Interviewer: The target is a glyoxalase/fosfomycin resistance/dioxygenase domain-containing protein from a Chloroflexia bacterium: MKQFHHIGLPAENQETPIDGEFWVEGGKLWLTNPDHHPQRVEWLRYAPGHDRDPRFRDHPHICYEVDDIHTAVEGKTIVRPIGDMGDPPFALAAFTGEDGILVEYIQVTGKRRWFDAPLEG

The starting nanobody, numbered sequentially, is: EVKLVESGGGLVQPGGSLRLSCAASGSDFKFSGMGWYRQTPGKQRDLVADITASRNPYYGDSVKGRFTISRDNTKNTVYLQMNSLKPEDTAVYYCYGFPYLSPEYWGQGTQVTVSS

Structure prediction before any mutation:
Amino acid sequence: MKQFHHIGLPAENQETPIDGEFWVEGGKLWLTNPDHHPQRVEWLRYAPGHDRDPRFRDHPHICYEVDDIHTAVEGKTIVRPIGDMGDPPFALAAFTGEDGILVEYIQVTGKRRWFDAPLEG
Amino acid sequence: EVKLVESGGGLVQPGGSLRLSCAASGSDFKFSGMGWYRQTPGKQRDLVADITASRNPYYGDSVKGRFTISRDNTKNTVYLQMNSLKPEDTAVYYCYGFPYLSPEYWGQGTQVTVSS
């Protein structure tokens, strides 16, 4: 299974908080929940002075939810290897470069569906 | 200050074994993934293996079946067991770790030399 999940967009205004944004400590950024956006946009706003990775900060990405992330990335150019999403983890994620586009694959591994969901086991 | 410290490199004969370790310290976050790249002179770094905190491993084709990656979550340490070493495995091995959506952190590298 491969299902469109969200479009990740760097916020144009990196200084102004976005309604519903959630802090992600590992990445030093705020992000929003695509479930609450009519076009399924995940906005990304990086902390001041945090210009560490232009691959993610400067480019939109298209994210697909998949059943098997190892199969999804097979044979593709890996931009970011498979890693955990969230703490505690709720999904696996990887980033590929496909036709000049940054693509994310996620495989949900628990009941929590996004960073802002309650931490119920 | 985030630091990654490799150990366990050295000189070994073909067919031998080495175990590399990489300990991460100073982070106020958990790494989404940790692992190893290697580099020979004049070439780009190659992904050797990596592993998530939930212990999902990945191996490059040239090491699959010979190398095993593992992780001790209580020590934030990753290990690379390298068996059946070949001269082609000679390289500087770099530990790396990455948070979600941020740049990798890199160790200083440890030399592995496989020769008669």

Designer: Every structure and outcome here is predicted; none is measured.

Interviewer: Should I expect S32E+A53S to leave binding intact, or change it?

Designer: Change it for the better, by prediction. In CDR1, Glu32 keeps the backbone hydrogen bond to target Asp84 and packs against that residue, giving up serine's second bond and its Gly83 contact. In CDR2, Ser53 adds a hydrogen bond to Asp84 that alanine cannot make. Other contacts shift too, so neither swap can take the credit. This becomes the running best.

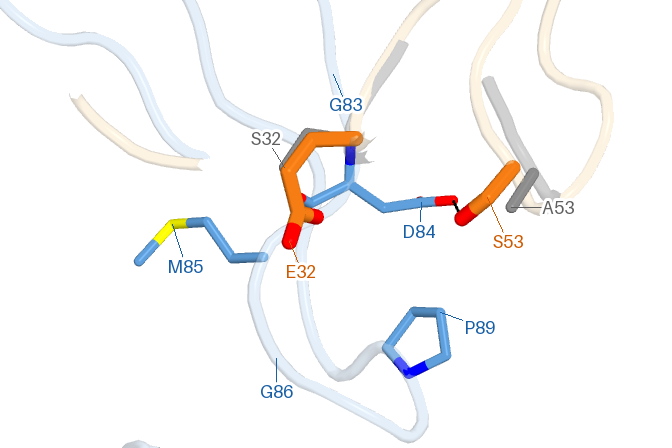
S32E+A53S near target Gly83, Asp84 and Met85, with old side chains gray, new ones orange and target residues blue. Here and below, any dashes link polar atoms that lie close in one sampled model; a bond that most other predictions lack is treated as absent in the text.

Interviewer: Is the predicted effect of F98I on affinity enhancing, neutral or detrimental?

Designer: Strongly detrimental. Phe98, in CDR3, lies against target Arg80, Pro81 and Gly83, and with isoleucine the complex cannot be modelled reliably. A flat ring probably covers that stretch in a way a branched side chain cannot. Phe98 stays.

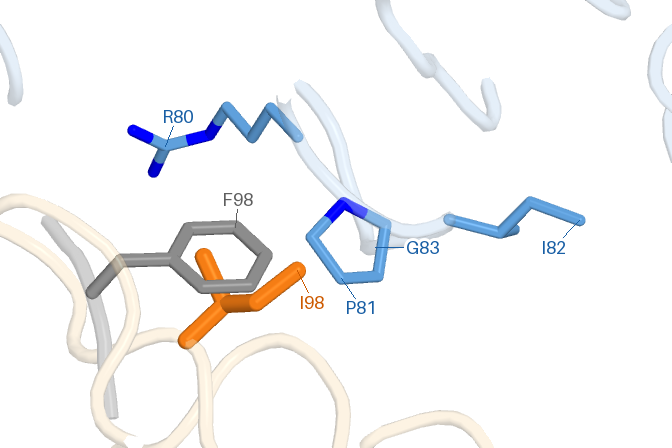
F98I beside target Arg80, Pro81 and Gly83.

Interviewer: With F98L+Y100F, is binding increased, decreased or unchanged?

Designer: Greatly decreased, the prediction says, again without a trustworthy binding position. Leucine removes the ring at 98, while phenylalanine removes the hydroxyl of CDR3's Tyr100, which touches target Val24, Gly27, Leu29 and Phe115. I suspect the lost ring, given F98I, but cannot separate the swaps. Both are dropped.

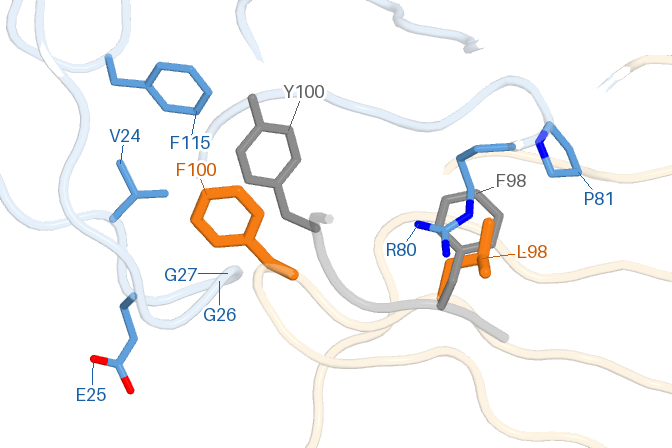
F98L+Y100F laid onto the earlier design's pose, near target Gly27, Arg80, Pro81 and Phe115.

Interviewer: Does S102G compromise recognition of the target?

Designer: No, predicted recognition improves. This CDR3 position keeps its backbone hydrogen bond to target Arg80. Binder Phe29 and Pro99 gain contact with target Gly26, and Tyr100 trades target Val24 and Leu29 for Met85. Glycine's flexibility may let the loop settle more comfortably. This is the new running best.

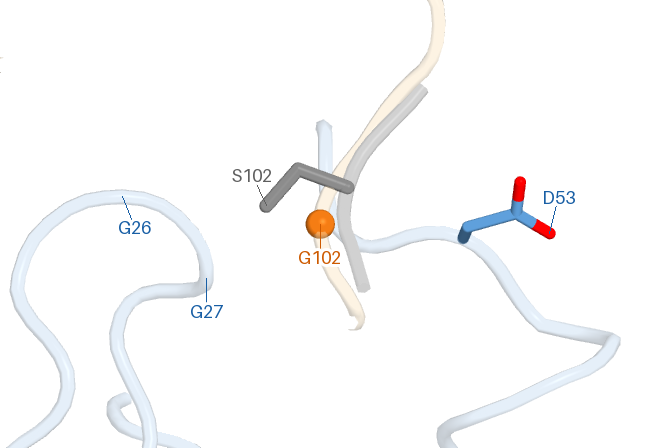
S102G near target Gly26, Gly27 and Asp53.

Interviewer: Might the P99F variant be expected to bind more poorly?

Designer: No, it should bind better. Like proline, Phe99 rests on target Gly26 and bonds to Arg80 through its backbone. The gains lie elsewhere: binder Tyr58 reaches target Ile78, and binder Leu101 reaches target Leu44. Releasing proline's constraint on CDR3 may allow a closer fit. The swap joins the running best.

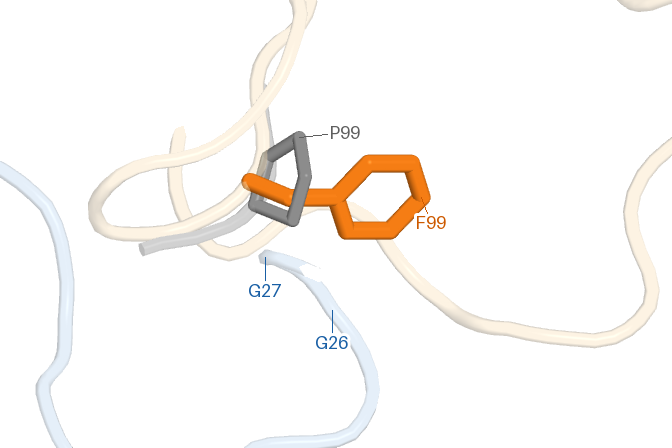
P99F beside target Gly26 and Gly27.

Interviewer: Can you tell me whether L101M improves or worsens binding?

Designer: Neither; it looks neutral in the prediction. Binder Leu101 sits among target Leu29, Leu44, Phe56 and Phe95, with a backbone hydrogen bond to Tyr46. Methionine keeps that bond and exchanges Leu29 for His61, so this oily pocket seems to accept either side chain. Leucine stays.

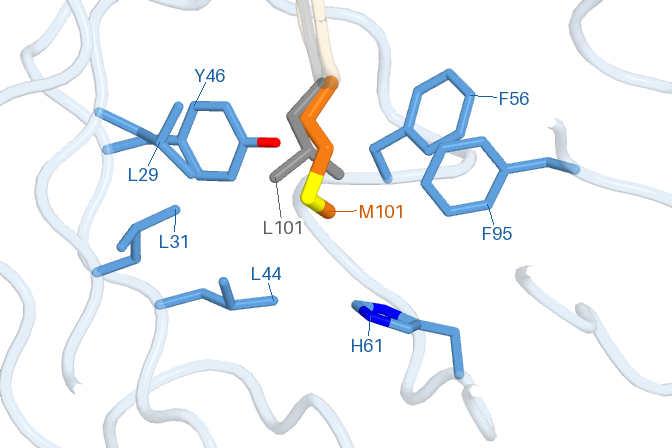
L101M among target Leu29, Leu44, Tyr46, Phe56, His61 and Phe95.

Interviewer: Would S53T+G102P leave binding intact, or change it?

Designer: Change it, much for the worse, by prediction; no credible pose emerges. Binder Ser53 and Gly102 bond to target Asp84 and Arg80, respectively. Threonine adds a methyl group, while proline stiffens a loop that may need flexibility. Either could be responsible, and neither is kept.

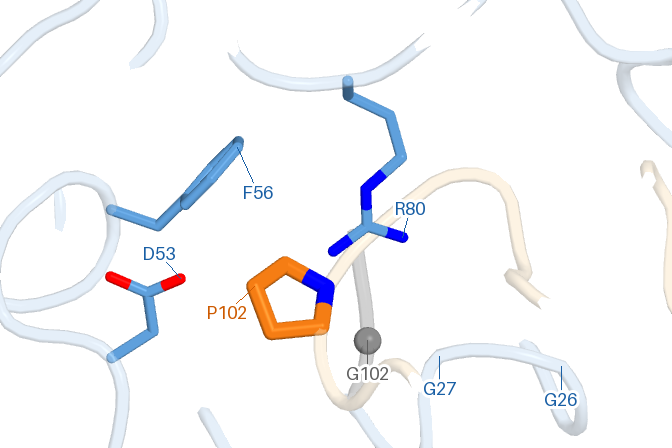
G102P near target Gly26, Gly27, Asp53 and Arg80.

Interviewer: How would you classify the effect of G33I on affinity?

Designer: Strongly detrimental, as modelled. Gly33, in CDR1, only grazes target Ile82 and Gly83. Isoleucine packs against Pro81 and Gly83, but binder Leu47 and Asp50 lose Pro81, and binder Thr52 loses Ile82. The added bulk probably holds the surfaces apart, so glycine remains.

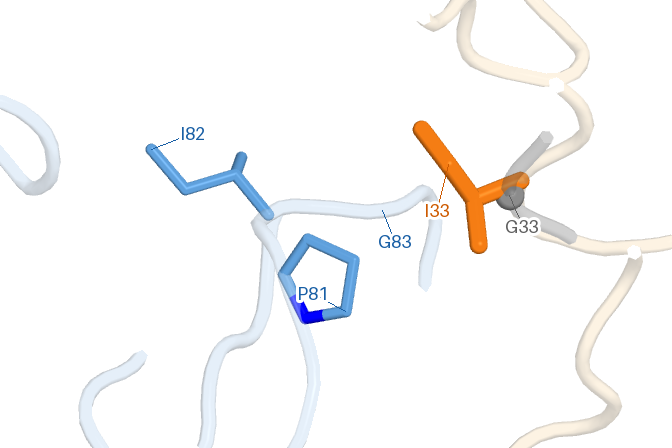
G33I beside target Pro81, Ile82 and Gly83.

Interviewer: Does S53G increase binding, decrease it or leave it unchanged?

Designer: Predicted binding is about unchanged. Glycine loses the side-chain hydrogen bond to target Asp84 but retains the backbone one, which suggests the hydroxyl is dispensable here. The running best keeps serine.

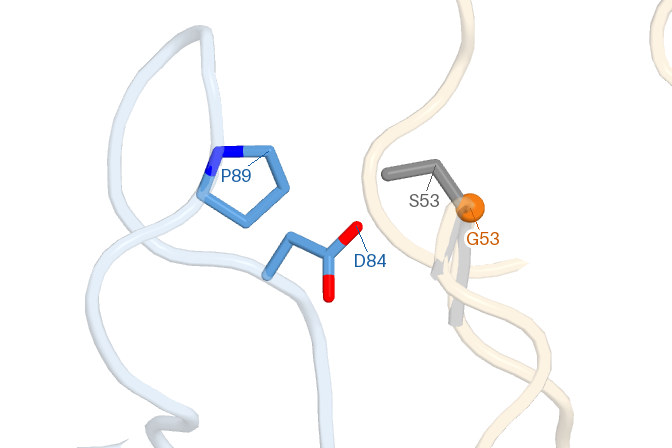
S53G near target Asp84 and Pro89.

Interviewer: Does the reversal E32S compromise recognition?

Designer: No, predicted recognition is essentially unaffected. Serine replaces glutamate's packing on target Asp84 with another hydrogen bond to its backbone. Both keep the backbone-to-backbone bond, which may be what counts. Glu32 stays, though the first design's gain remains without a clear single cause.

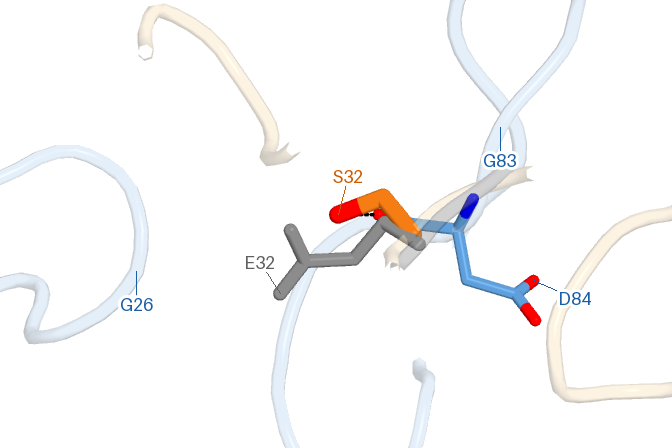
E32S near target Gly83 and Asp84.

Interviewer: Might Y100D be expected to bind more poorly?

Designer: Yes, poorer binding is expected. Binder Tyr100 now packs against target Met85, Ala93, Phe95 and Phe115, and hydrogen-bonds to the target's Glu104. Aspartate gives up those contacts and puts a negative charge near that glutamate. Lost packing and repulsion probably both contribute, and tyrosine is retained.

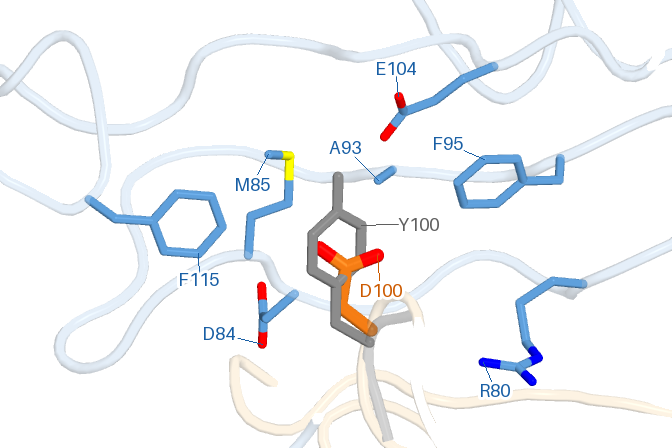
Y100D among target Met85, Ala93, Phe95, Glu104 and Phe115.

Interviewer: Does F29N+E104W improve or worsen binding?

Designer: It worsens predicted binding. In CDR1, Phe29 leans on target Glu25, which asparagine hardly reaches. The binder's own Glu104, in CDR3, forms salt bridges with target Arg55 and Arg80, despite lying near Asp53. Tryptophan trades those for packing on Arg80 and Pro81, and two CDR2 contacts go too. The lost bridges are a plausible cause, though not isolated. Neither swap is kept.

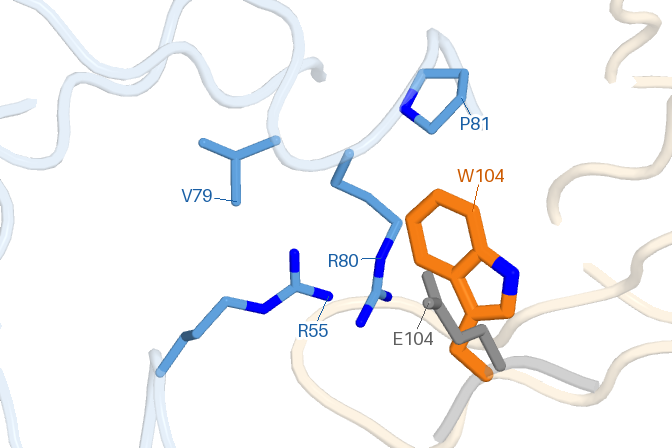
E104W near target Arg55, Arg80 and Pro81.

Interviewer: Should I expect L101I+E104I to leave binding intact?

Designer: No, expect a large change for the worse. Binder Ile101 stays in the pocket but loses target Leu44 and the backbone bond to Tyr46. Binder Ile104 touches target Arg80 but cannot form salt bridges. Contacts with target His70, Ile78 and Pro81 also slip. Branching near the backbone and lost charge may both matter. The running best stands.

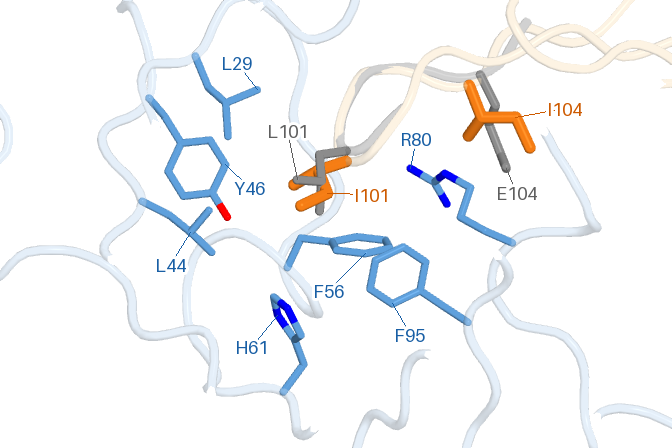
L101I+E104I near target Leu44, Tyr46, Phe56, Arg80 and Phe95.

Interviewer: Is G33K+Y96F enhancing, neutral or detrimental for affinity?

Designer: Strongly detrimental, by prediction. Binder Lys33 gains a hydrogen bond to the backbone of target Ile82, while Phe96, at the base of CDR3, loses tyrosine's contact with target Pro81. Binder Leu47, Asp50 and Thr52 lose the same contacts as with G33I. That points to crowding at 33 without clearing Y96F, and both are discarded.

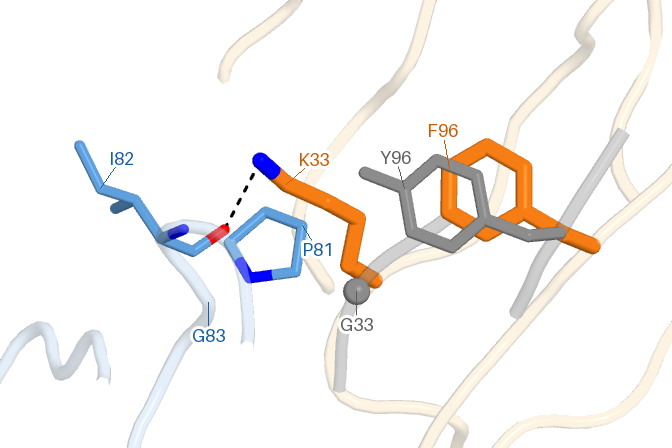
G33K+Y96F beside target Pro81, Ile82 and Gly83.

Interviewer: With S54R+F98R, is binding increased, decreased or unchanged?

Designer: Greatly decreased, as computed. In CDR2, Arg54 replaces serine's side-chain hydrogen bond to target Asp84 with a salt bridge, and reaches Pro89 and Thr109. Arg98 bonds to the backbone of target Pro81 and Ile82 but loses the ring's packing on Arg80 and Gly83. Binder Glu32 also loses its bond to Asp84. The new polar contacts apparently fail to compensate, so neither swap goes forward.

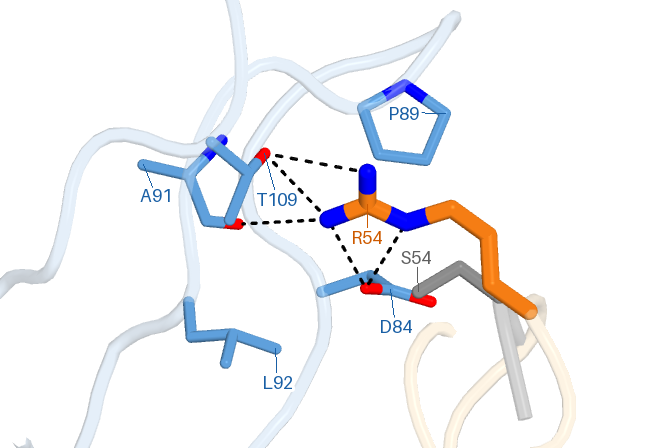
S54R near target Asp84, Pro89 and Thr109.

Interviewer: Does S54Y+F99S compromise recognition?

Designer: Yes, predicted recognition is compromised. Binder Tyr54 keeps the backbone bond to target Asp84 but exchanges the side-chain bond for packing on Pro89. Ser99 retains phenylalanine's contacts with target Gly26 and Arg80. Binder Phe29 loses target Glu25, and binder Thr52 loses target Leu92, as it did in the Arg54 design. Bulk at 54 may disturb CDR2, though the smaller residue at 99 could also matter. Both are dropped.

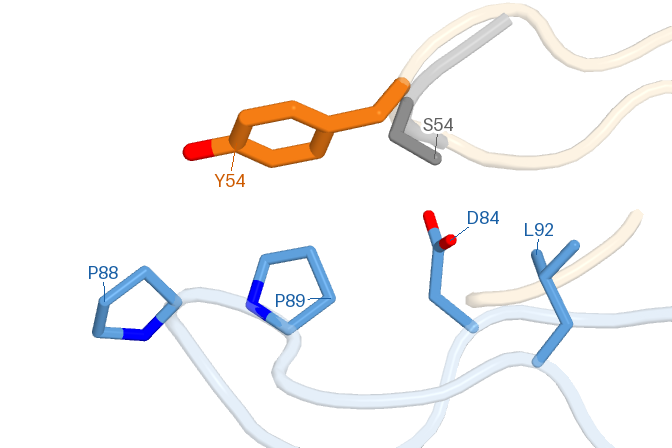
S54Y near target Asp84, Pro89 and Leu92.

Interviewer: Might P103A be expected to bind more poorly?

Designer: No, binding should be similar. Pro103, in CDR3, just brushes target Gly26, Asp51 and Arg80, and alanine rests against Asp51. Little seems to depend on the proline ring, but with no gain it stays.

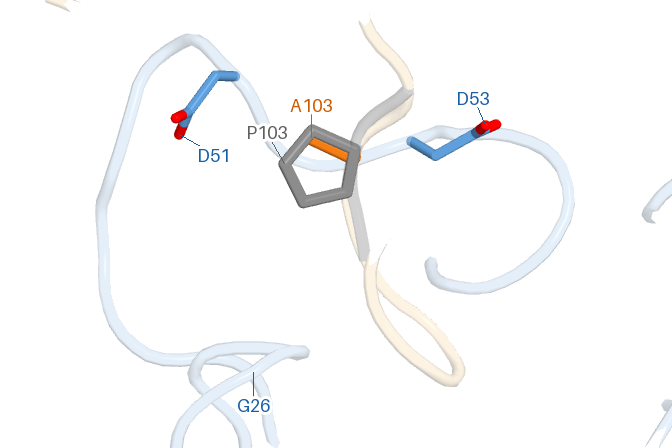
P103A near target Gly26, Asp51 and Asp53.

Interviewer: Can you tell me whether F29K improves or worsens binding?

Designer: Neither; the prediction looks neutral. Lysine keeps the contact with target Glu25 and adds Gly26, without forming a salt bridge. This tolerance hints that position 104 mattered more in F29N+E104W, although asparagine alone is untested. Phe29 remains.

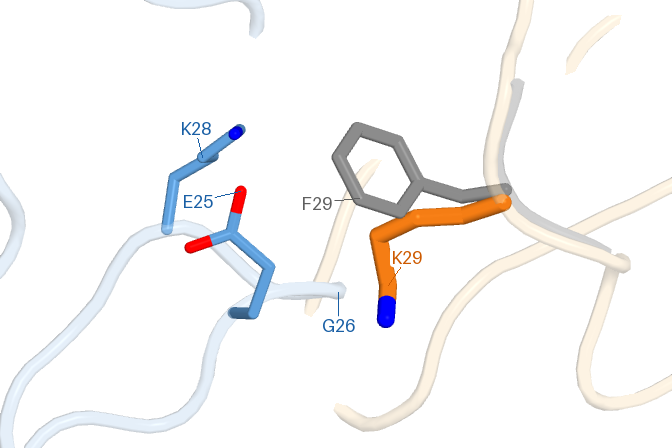
F29K near target Glu25, Gly26 and Lys28.

Interviewer: Would Y96P+Y100F leave binding intact, or change it?

Designer: Change it, much for the worse, by prediction. Binder Pro96 loses tyrosine's contact with target Pro81. Phe100 keeps the hydrophobic packing but cannot hydrogen-bond to the target's Glu104. Contacts with target Glu25 and Ile78 disappear as well. Proline may distort the base of CDR3, and the hydroxyl's separate worth is unknown. Neither swap is kept.

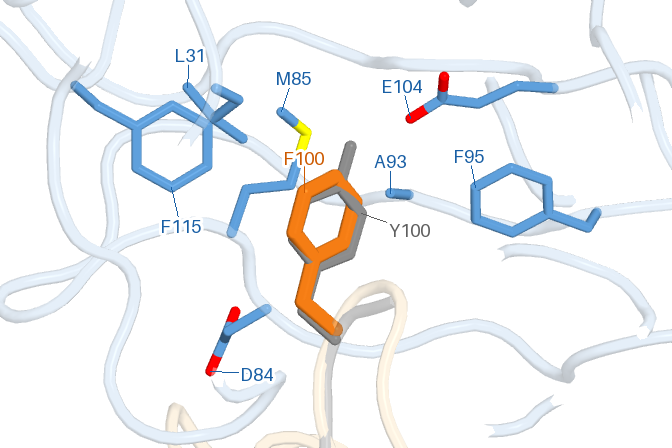
Y100F among target Met85, Ala93, Phe95, Glu104 and Phe115.

Interviewer: Which design is best overall?

Designer: The one carrying S32E+A53S+P99F+S102G. It has a confidently modelled interface and is predicted to bind far better than the start: EVKLVESGGGLVQPGGSLRLSCAASGSDFKFEGMGWYRQTPGKQRDLVADITSSRNPYYGDSVKGRFTISRDNTKNTVYLQMNSLKPEDTAVYYCYGFFYLGPEYWGQGTQVTVSS

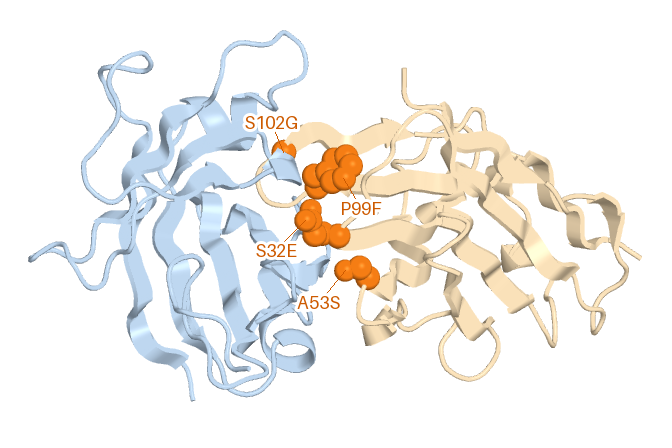
The whole final complex, with the target pale blue, the binder pale orange and side chains that differ from the start as orange spheres.

Interviewer: What does this target want from a binder?

Designer: The predictions favor a close fit along the target's Arg80 to Asp84 stretch. That means a flat ring at binder position 98, room left by Gly33, and backbone hydrogen bonds to Asp84 from positions 32, 53 and 54. Binder Tyr96 covers target Pro81, and a small serine looks safest at 54, though both were changed only in pairs.

In CDR3, they favor phenylalanine over proline at 99 and glycine over serine at 102. Tyr100 suits a hydrophobic patch with an acidic residue beside it, and leucine or methionine at 101 fills the pocket around target Phe56 and Phe95. Paired swaps also suggest keeping binder Glu104 opposite target Arg55 and Arg80. Positions 29, 32, 53 and 103 each tolerate the single swap tried.

They argue against bulk at 33, losing the ring at 98 and a negative charge at 100, and less certainly against proline at 96 or 102. A new contact is a poor bargain when it costs the neighboring residues theirs.